# Charge and Packing at a Basic Surface: A Three-Helix Minibinder against a Spondin Domain-Containing Protein

An arginine on a loop is the most distinctive residue of this site, because acidic side chains from two different helices of the binder converge on it. The target was a spondin domain-containing protein from Pseudomonadota, and the binder was a minibinder of 94 residues. Every structure and every ranking below was computed, and none was measured at the bench.

Target sequence: MNNILYKSILLALPLAFAATSSLADDYQVTITNLTQSQFFTPILVATHKRGMPVFIPGSAASSDLEALAEGGDISLLKATLDASSEVHETVASDGLLGPGQSVTLTLDDSKRFRYLSLASMLIPTNDAFIGISGMKMPKKKNAPVMIPVPAYDAGTEMNDELCSNIPGPDCGGAGMSVENGEGFISVHPGIHGVGDLAPGTYDWRNPAAMVKIERMN

Starting design: MFDELFDFADDFYDFIEEERKKDDDKEFFKEADQYFLQLEMIEYEFDQAFYYYNYNEEFFRENLKELIEYLEKFLEIFEELIELYLKYEKRKRR

Backbone model:
Amino acid sequence: MNNILYKSILLALPLAFAATSSLADDYQVTITNLTQSQFFTPILVATHKRGMPVFIPGSAASSDLEALAEGGDISLLKATLDASSEVHETVASDGLLGPGQSVTLTLDDSKRFRYLSLASMLIPTNDAFIGISGMKMPKKKNAPVMIPVPAYDAGTEMNDELCSNIPGPDCGGAGMSVENGEGFISVHPGIHGVGDLAPGTYDWRNPAAMVKIERMN
Amino acid sequence: MFDELFDFADDFYDFIEEERKKDDDKEFFKEADQYFLQLEMIEYEFDQAFYYYNYNEEFFRENLKELIEYLEKFLEIFEELIELYLKYEKRKRR
Repeated sequence: MNNILYKSILLALPLAFAATSSLADDYQVTITNLTQSQFFTPILVATHKRGMPVFIPGSAASSDLEALAEGGDISLLKATLDASSEVHETVASDGLLGPGQSVTLTLDDSKRFRYLSLASMLIPTNDAFIGISGMKMPKKKNAPVMIPVPAYDAGTEMNDELCSNIPGPDCGGAGMSVENGEGFISVHPGIHGVGDLAPGTYDWRNPAAMVKIERMN
Repeated sequence: MFDELFDFADDFYDFIEEERKKDDDKEFFKEADQYFLQLEMIEYEFDQAFYYYNYNEEFFRENLKELIEYLEKFLEIFEELIELYLKYEKRKRR
């Protein structure tokens, strides 16, 4: 056992007690829709501990993420996160976030819960979503970070671009399918015009969103 | 266990930022900033390795030594920062 390690820990303990008397701060998270014609469904944001990814690119989507990506339904994922002792807070935006629009959400800065996850569906798509999975929030106050976020493909529904399978104001169809997804989360290939959606209108280039995170006072 | 170390370093960062508001020792705070940057980079690398290995349990067991090495490096740098702070405090109180 290393005596230097114990000495360093013992010297640091009194400082930790002094630092823990600090007042809680807030984080502001601003999401901007960078697409020309896609809408973001209600955006779910969570603050949580290290080691708790909400999704993993290259792996299968959870059933909670599937419901969000296919239909814009955050309720299952929110319920799962709210039940976890690893999660401090969940916050959701109201309604749709249209092209070029921004929304700002405020989350508590709770010590030990300094990781952020975020998810929202793009409509009209079959199962595209934007997201951040388990990113440590900036420690420096009043110095925002800007994170370009791609659209992901949840891999849970075929990208047939048929309005009957796509919810929202431009299509109004059912959001859910039970067949023929890729089986893993990947970067979304965009709108190709194989169904009801004109690429010249609905396609985008990544990044699909800009996310600004700022630790306040 | 390792969460406590990273959490304590976060608390120390917040403490030093409060001390920065009270004092004009630019040399100390410049040196402290360099240590905090190193700590932040090591923690980022640890987090990337930890997330990646955690979702591949077989690789996690094979690469646990790498995670321990990141923690040892973090602690070494943090100890140097604590020593820098203690010298600064001693100068201030004289």

That arginine is R50 of the target. Around it lay more positive charge, from K111, R112 and R114 on one side to K136, K139, K140, K141 and R215 on the other. A smaller, less polar patch was formed by G51, P53 and I56. In the starting model, helix 1 of the binder faced the basic residues with D3, D7, D10, D11 and D14, while helix 2 added E43 and D47 and placed Y51 and Y55 near the less polar patch. Helix 3 touched only the target's first residues, which resemble a secretion signal of the kind often removed from mature proteins, so contacts there deserve caution.

## 1. Positions 2, 43 and 75

The first mutant carried F to L at position 2, E to Q at position 43 and L to I at position 75. It was inferior by the score, and the starting design remained the working design. On helix 2, E43 had formed salt bridges with target R50 and K136; Q43 kept neither and hydrogen-bonded to target Y115 instead. A neutral amide cannot replace a carboxylate between two cations, which probably contributed. On helix 3, I75 lost the packing of L75 against target L5, while position 2 made only slight contact with R50 before and after.

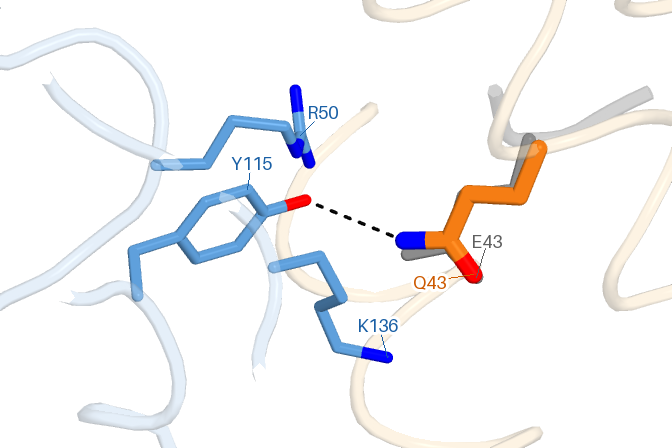
Close-up of E to Q at position 43 with target residues R50, Y115 and K136; the old side chain is gray, the new one orange and the target blue. These views use one predicted model apiece and draw its polar contacts as dashes; the discussion ignores those that don't recur across predictions.

## 2. Positions 7, 47, 75 and 86

Here D became N at position 7, D became E at position 47, L became E at position 75 and L became Q at position 86. The mutant was predicted to be neutral, and the working design was kept. N7 lost the salt bridge of D7 with target R112, though it still packed there and hydrogen-bonded to R50. E47 preserved both the salt bridge to R50 and the hydrogen bond to Y115, as might be expected when the charge is retained. E75 still packed against target L5, and Q86 made slight contact with L13. The pose also shifted, bringing the binder's K21 near target K141, an unfavorable pairing of like charges.

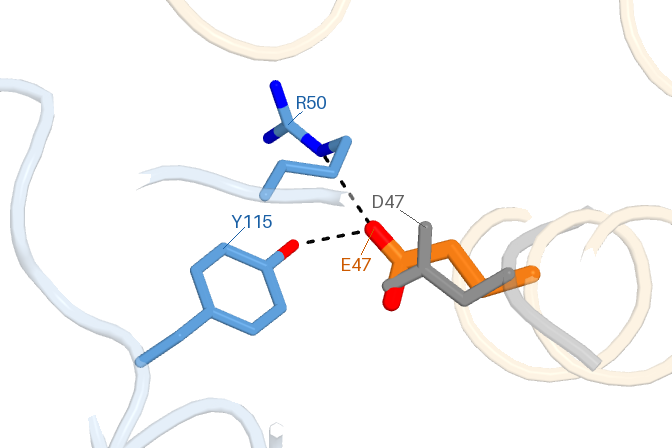
Close-up of D to E at position 47, with target residues R50 and Y115.

## 3. Positions 7, 18 and 51

The substitutions were D to N at position 7, E to D at position 18 and Y to Q at position 51. Together they ranked about level with the working design, which did not change. Y51 on helix 2 had packed on target G51 and P53 and hydrogen-bonded to the backbone of G134; Q51 held no steady contact. N7 again packed on R112 without a salt bridge, and D18 moved from slight contact with K141 to slight contact with T20 and S22. The pose shifted, again leaving K21 near K141. The contacts do not explain why so visible a loss at position 51 cost nothing overall.

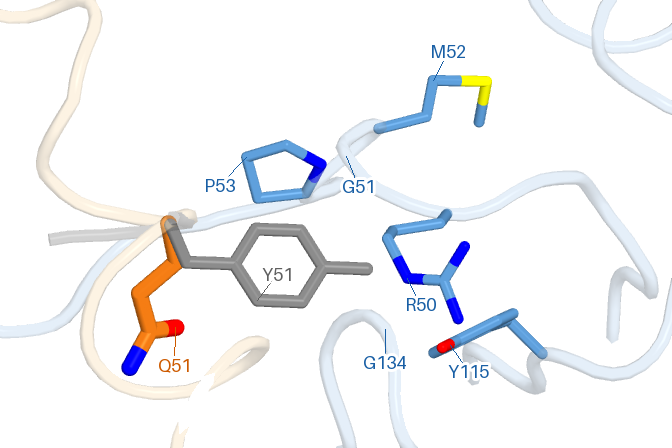
Close-up of Y to Q at position 51, with target residues R50, G51, M52, P53, Y115 and G134.

## 4. Positions 6, 46 and 47

This mutant combined F to Y at position 6, F to Y at position 46 and D to N at position 47. It ranked worse, so the working design stood. N47 kept its packing on target R50 and its hydrogen bond to Y115 but lost the salt bridge to R50. That lost charge pairing is a plausible contributor, although the binder's D7 formed a new salt bridge with R50 as the pose shifted. Y6 packed on R50 as F6 had, while Y46 gave up a slight contact with the same arginine.

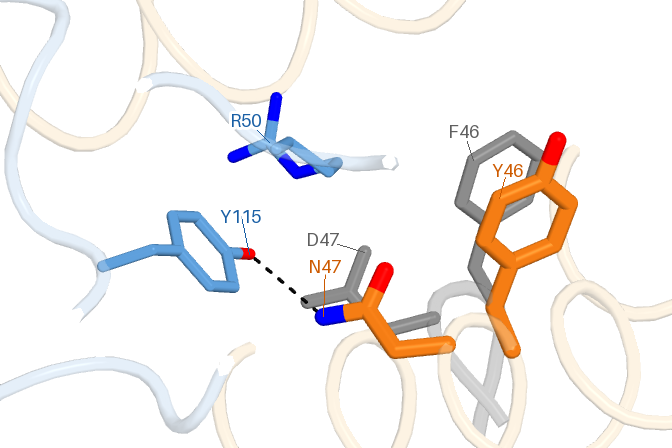
Close-up of D to N at position 47 and F to Y at position 46, with target residues R50 and Y115.

## 5. Positions 6, 15, 43 and 55

Four substitutions came together: F to L at position 6, F to A at position 15, E to L at position 43 and Y to Q at position 55. The mutant was predicted to be strongly deleterious, and it was set aside. The model no longer placed the binder with any confidence, so no new contacts can be read. Before the change, F6 had packed on target R50, E43 had bridged R50 and K136, Y55 had packed on I56, and F15 had lightly touched A19. Removing a charge and three aromatic rings at once may have left too little to define the pose, but the contributions cannot be separated.

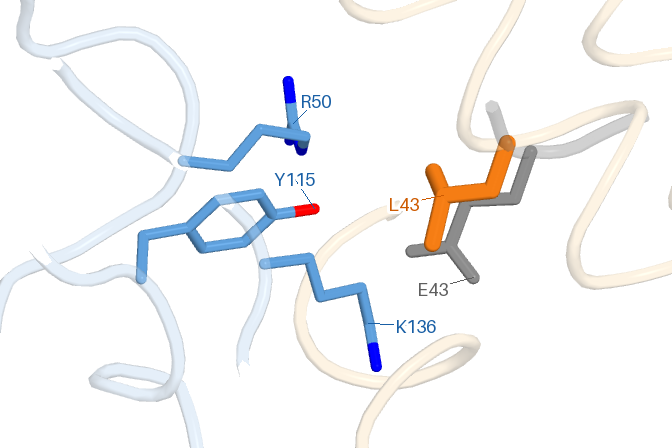
Close-up of E to L at position 43, with target residues R50, Y115 and K136.

## 6. Positions 10, 43 and 75

With D to N at position 10, E to T at position 43 and L to Y at position 75, the mutant was inferior by the score. The working design was still the starting one. D10 on helix 1 had formed salt bridges with target R114, K136 and K139; N10 retained only a hydrogen bond to K139. T43 made slight contact with R50 and K136 where E43 had bridged both. Losing two carboxylates from a basic surface probably outweighed the new salt bridges from D14 to K111 and from E40 to K136. Y75 packed on target Y6.

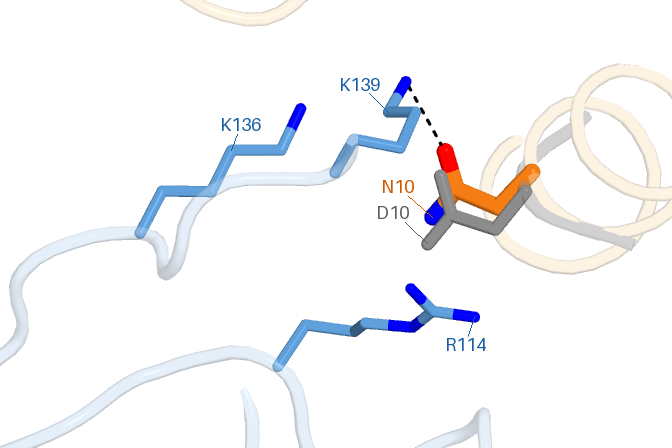
Close-up of D to N at position 10, with target residues R114, K136 and K139.

## 7. Positions 4, 7 and 12

The next mutant carried E to D at position 4, D to I at position 7 and F to L at position 12. It ranked better and became the working design. D4 gained a salt bridge with target R112 where E4 had made no steady contact. I7 gave up the salt bridge of D7 but packed on both K111 and R112, perhaps because an aliphatic side chain can lie against the hydrocarbon portions of lysine and arginine. Position 12 touched nothing steadily in either form. Elsewhere the binder's D11 lost its salt bridge with R112, and D14 lost the one with R114. The gain belongs to the set, since no substitution was tested alone.

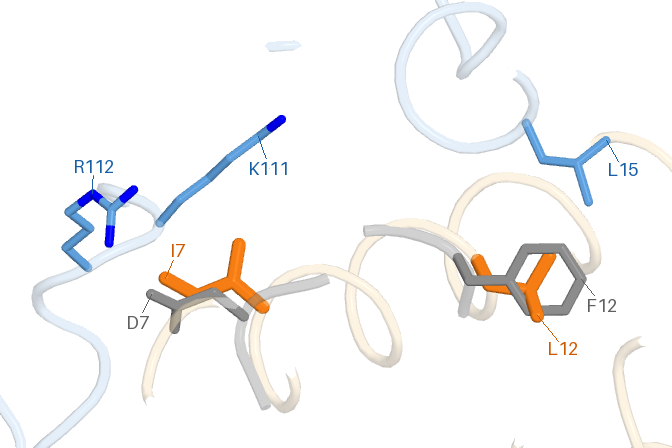
Close-up of D to I at position 7 and F to L at position 12, with target residues L15, K111 and R112.

## 8. Positions 3, 15, 40 and 50

Added to that design were D to E at position 3, F to V at position 15, E to D at position 40 and F to L at position 50. The combination was predicted to stabilize the complex further, and all four substitutions were carried forward. E3 kept the salt bridge to target R50, and L50 kept the packing of F50 on R50 and G51. D40 formed a salt bridge with K139 that E40 had not made, a favorable pairing of opposite charges that may have helped. V15 exchanged packing on A19 for slight contact with T20. The binder's D10 lost its salt bridge with K139, and E43 lost a hydrogen bond to Y115.

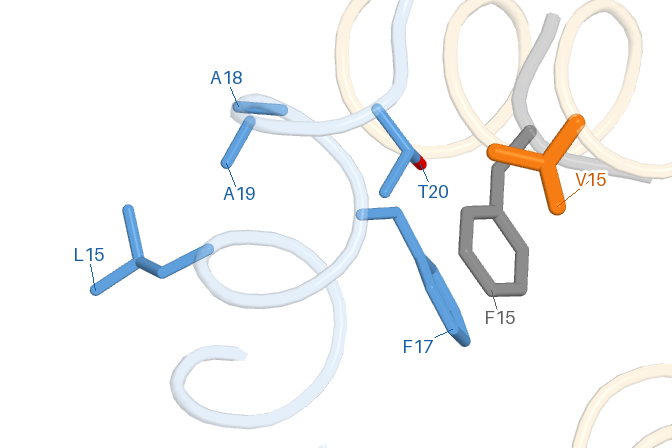
Close-up of F to V at position 15, with target residues L15, F17, A18, A19 and T20.

## 9. Positions 14, 45 and 54

D to E at position 14, E to N at position 45 and N to Q at position 54 made up this mutant, which was predicted to be deleterious. The working design from the previous section was retained. E14 preserved the salt bridge with target R215 and added packing on T20. Q54 hydrogen-bonded to the backbone of G51 and packed there, where N54 had made only slight contact. Position 45 had no steady contact in either form. The listed contacts increased while the ranking fell, so they do not explain the result.

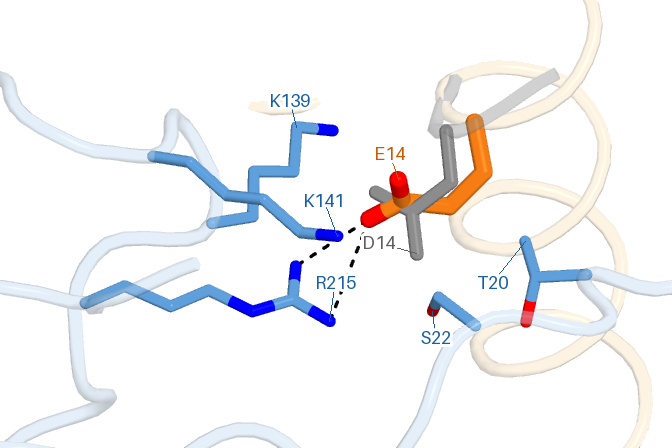
Close-up of D to E at position 14, with target residues T20, S22, K139, K141 and R215.

## 10. Positions 4, 7, 12 and 13

The substitutions were D to A at position 4, I to D at position 7, L to W at position 12 and Y to E at position 13. By the score this mutant was far inferior, and it was not adopted. A4 lost the salt bridge to target R112. D7 formed salt bridges with R50 and R112, yet the pose shifted and three others disappeared: E3 with R50, D14 with R215 and D40 with K139. Restoring a charge at position 7 apparently did not compensate for that rearrangement. E13 packed on K139 but no longer on K140, and W12 only grazed L15.

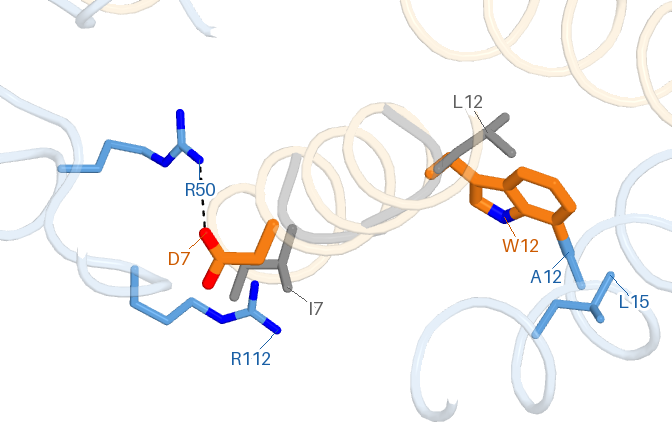
Close-up of I to D at position 7 and L to W at position 12, with the old binder laid onto the new pose and target residues A12, L15, R50 and R112.

## 11. Positions 13, 50, 55 and 83

Y to R at position 13, L to F at position 50, Y to L at position 55 and E to D at position 83 were introduced together. The mutant ranked worse and was dropped. R13 still packed on target K139 but set a positive charge beside it, and the packing of Y13 on K140 was lost. Such repulsion is a likely contributor. F50 packed on R50 and G51 just as L50 had, L55 made only slight contact with I56, and position 83 had no steady contact in either form.

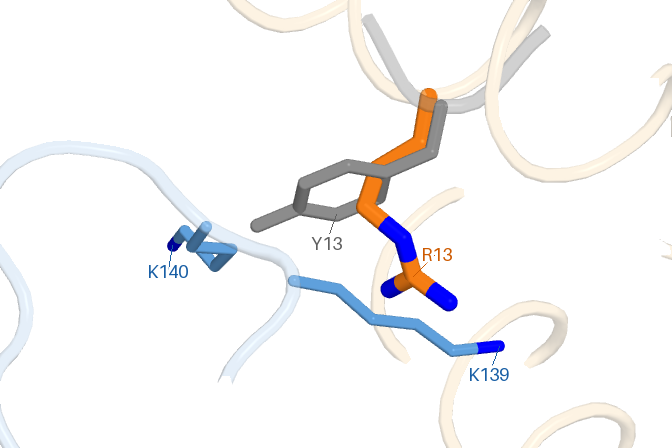
Close-up of Y to R at position 13, with target residues K139 and K140.

## 12. Positions 4, 7 and 78

This mutant had D to E at position 4, I to Y at position 7 and F to L at position 78. It was predicted to destabilize the complex severely, leaving the working design in place. E4 kept the charge of D4 but not its salt bridge with target R112. Y7 packed on R112 and no longer on K111. The bulkier side chains may have fitted poorly here, because the salt bridges from E3 to R50 and from D10 to R114 were also lost. Position 78 touched nothing steadily before or after.

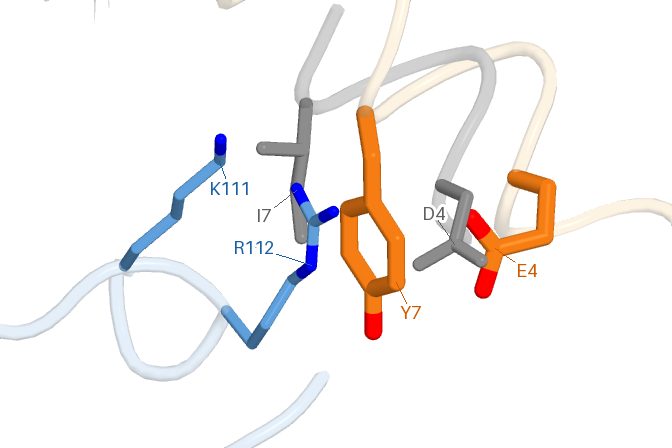
Close-up of I to Y at position 7 and D to E at position 4, with target residues K111 and R112.

## 13. Positions 30, 51 and 75

Three substitutions, K to D at position 30, Y to I at position 51 and L to E at position 75, were predicted to be neutral as a set. The working design was unchanged. I51 packed on target G51 and P53, whereas Y51 had packed on P53 and I56, so one hydrophobic side chain may have stood in for another. E75 made slight contact with M1, N2 and Y6, and position 30 remained without steady contact. The pose shifted.

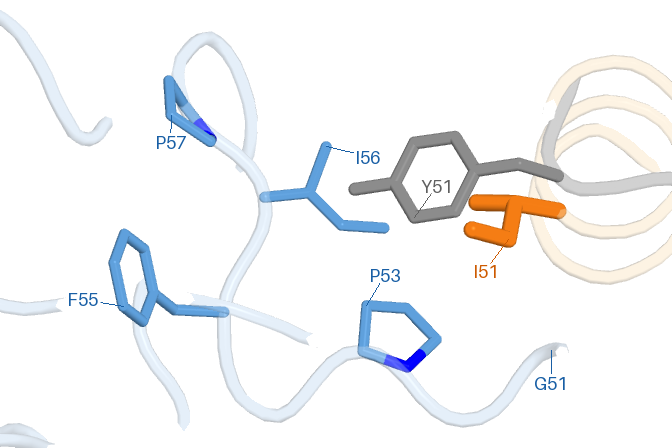
Close-up of Y to I at position 51, with target residues G51, P53, F55, I56 and P57.

## 14. Positions 7, 11 and 79

In this mutant I became Q at position 7, D became S at position 11 and E became M at position 79. It ranked far worse and was discarded. Q7 only brushed target K111 and R112, where I7 had packed on both, and S11 lost the salt bridge of D11 with K111. Losing a hydrophobic contact and a charge pairing together probably mattered. M79 gained packing on M1, L5 and I9, and D14 formed a salt bridge with K111, but neither gain rescued the design.

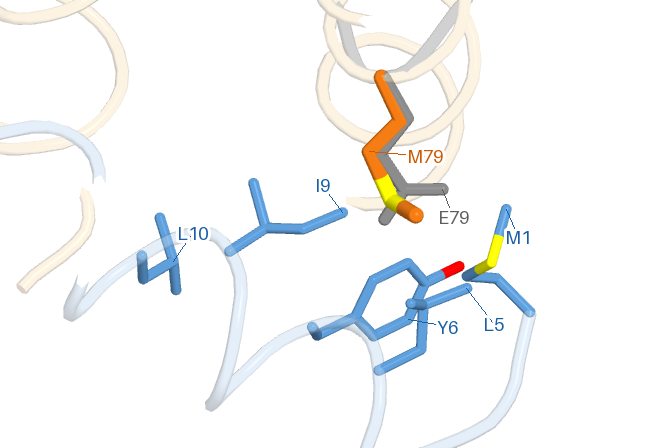
Close-up of E to M at position 79, with target residues M1, L5, Y6, I9 and L10.

## 15. Positions 4, 13, 40 and 50

D to M at position 4, Y to F at position 13, D to E at position 40 and L to W at position 50 were tried next. The mutant was predicted to be highly deleterious, and the working design was kept. M4 could not form the salt bridge of D4 with target R112, a probable contributor given its lack of charge. F13 packed on K139 and K140 as Y13 had, and E40 still bridged K139. W50 packed on R50 but not on G51, while the binder's Y51 lost its packing on I56.

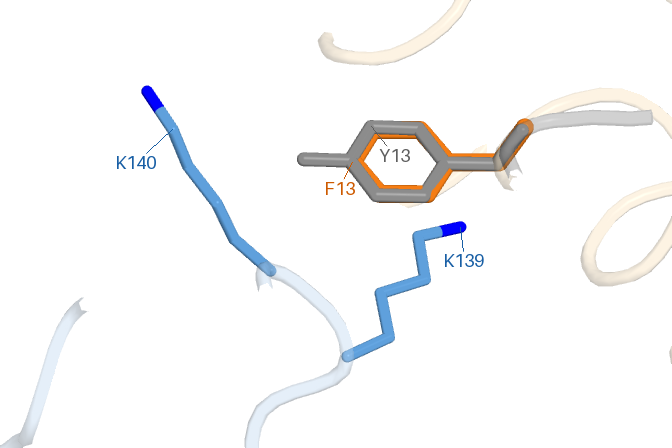
Close-up of Y to F at position 13, with target residues K139 and K140.

## 16. Positions 10, 43 and 47

The changes were D to E at position 10, E to P at position 43 and D to T at position 47. By the score the mutant was greatly inferior, and it was rejected. No trustworthy placement was predicted, so its contacts cannot be compared. In the working design, D10 bridged target R114 and K136, E43 bridged R50 and K136, and D47 bridged R50 and hydrogen-bonded to Y115. Proline generally disrupts a helix, so P43 within helix 2 is a reasonable suspect, though not an isolated one.

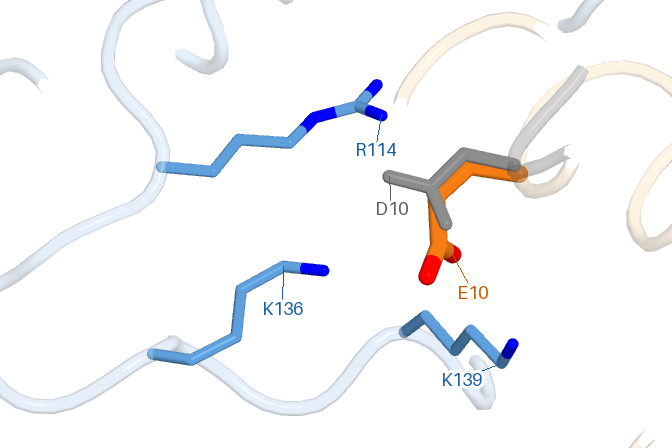
Close-up of D to E at position 10, with the variant laid onto the earlier design's pose and target residues R114, K136 and K139.

## 17. Positions 40, 50, 54 and 85

This mutant joined D to Q at position 40, L to Q at position 50, N to Y at position 54 and Y to I at position 85. It ranked far below the working design and was not carried forward. Q40 lost the salt bridge with target K139, and Q50 only skimmed R50 and G51, where L50 had packed. Replacing a charge and a hydrophobic side chain with neutral polar ones probably weakened both places. Y54 hydrogen-bonded to the backbone of G51 and packed on G51 and P53, while I85 packed on L15, yet these additions did not offset the losses.

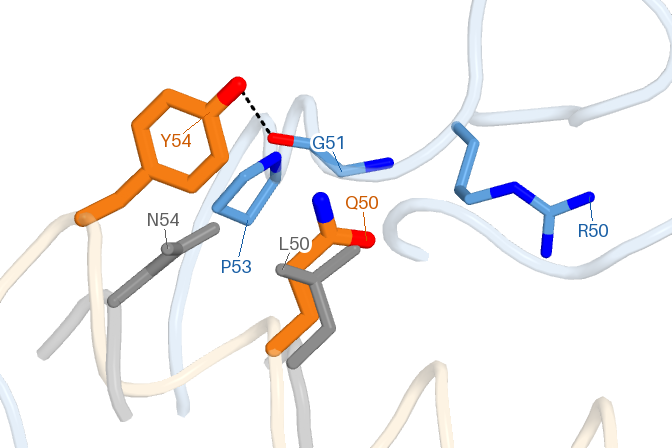
Close-up of N to Y at position 54 and L to Q at position 50, with target residues R50, G51 and P53.

## The final design

The best design was therefore the one reached with the substitutions at positions 3, 15, 40 and 50, added to those at positions 4, 7 and 12. It ranked far better than the starting design, and its interface was predicted with confidence.

Final design: MFEDLFIFADDLYDVIEEERKKDDDKEFFKEADQYFLQLDMIEYEFDQALYYYNYNEEFFRENLKELIEYLEKFLEIFEELIELYLKYEKRKRR

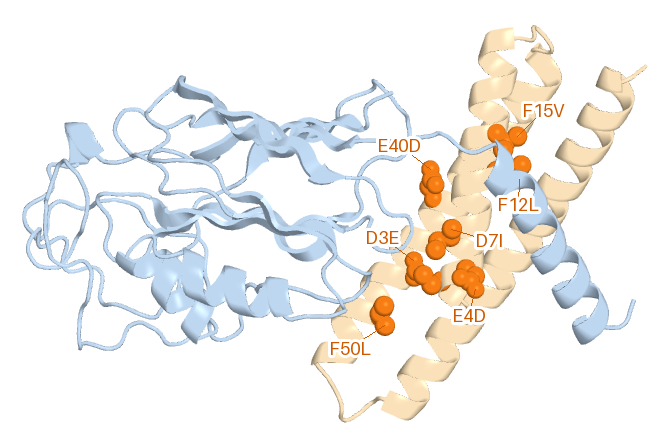
The whole final complex, with the target pale blue, the binder pale orange and the side chains that differ from the start shown as orange spheres.

## What this target wants from a binder

The predictions favored a binder that meets the target's basic surface with well-placed acids. On helix 1 these were E3 for R50, D4 for R112, D10 for R114 and K136, D11 for K111 and D14 for R215; on helix 2 they were D40 for K139, and E43 and D47 for R50. Neutral replacements at 4, 10, 11, 40 and 43 appeared only in mutants that ranked worse, always in company. At position 47, E was tolerated in a neutral set, whereas N and T fell in inferior ones. Charge alone was not sufficient: E at position 4 lost its salt bridge, and E at position 14 kept its own in a mutant that still ranked worse.

Between the acids, the predictions favored hydrophobic side chains. Isoleucine suited position 7, beside K111 and R112; once it was in place, D, Y and Q there all accompanied large losses. Leucine served at position 50 against R50 and G51, and Q made poor contact. Aromatic residues were favored at position 6 beside R50, position 13 beside K139 and K140, and position 55 beside I56, though none was tested alone. Position 51 was more forgiving, since both Q and I came in neutral sets.

The predictions advised against positive charge near K139, K140 and K141, and against proline within helix 2. They also gave little reason to pursue extra contacts with the target's first residues, which did not rescue designs that had lost charge or packing at the main site.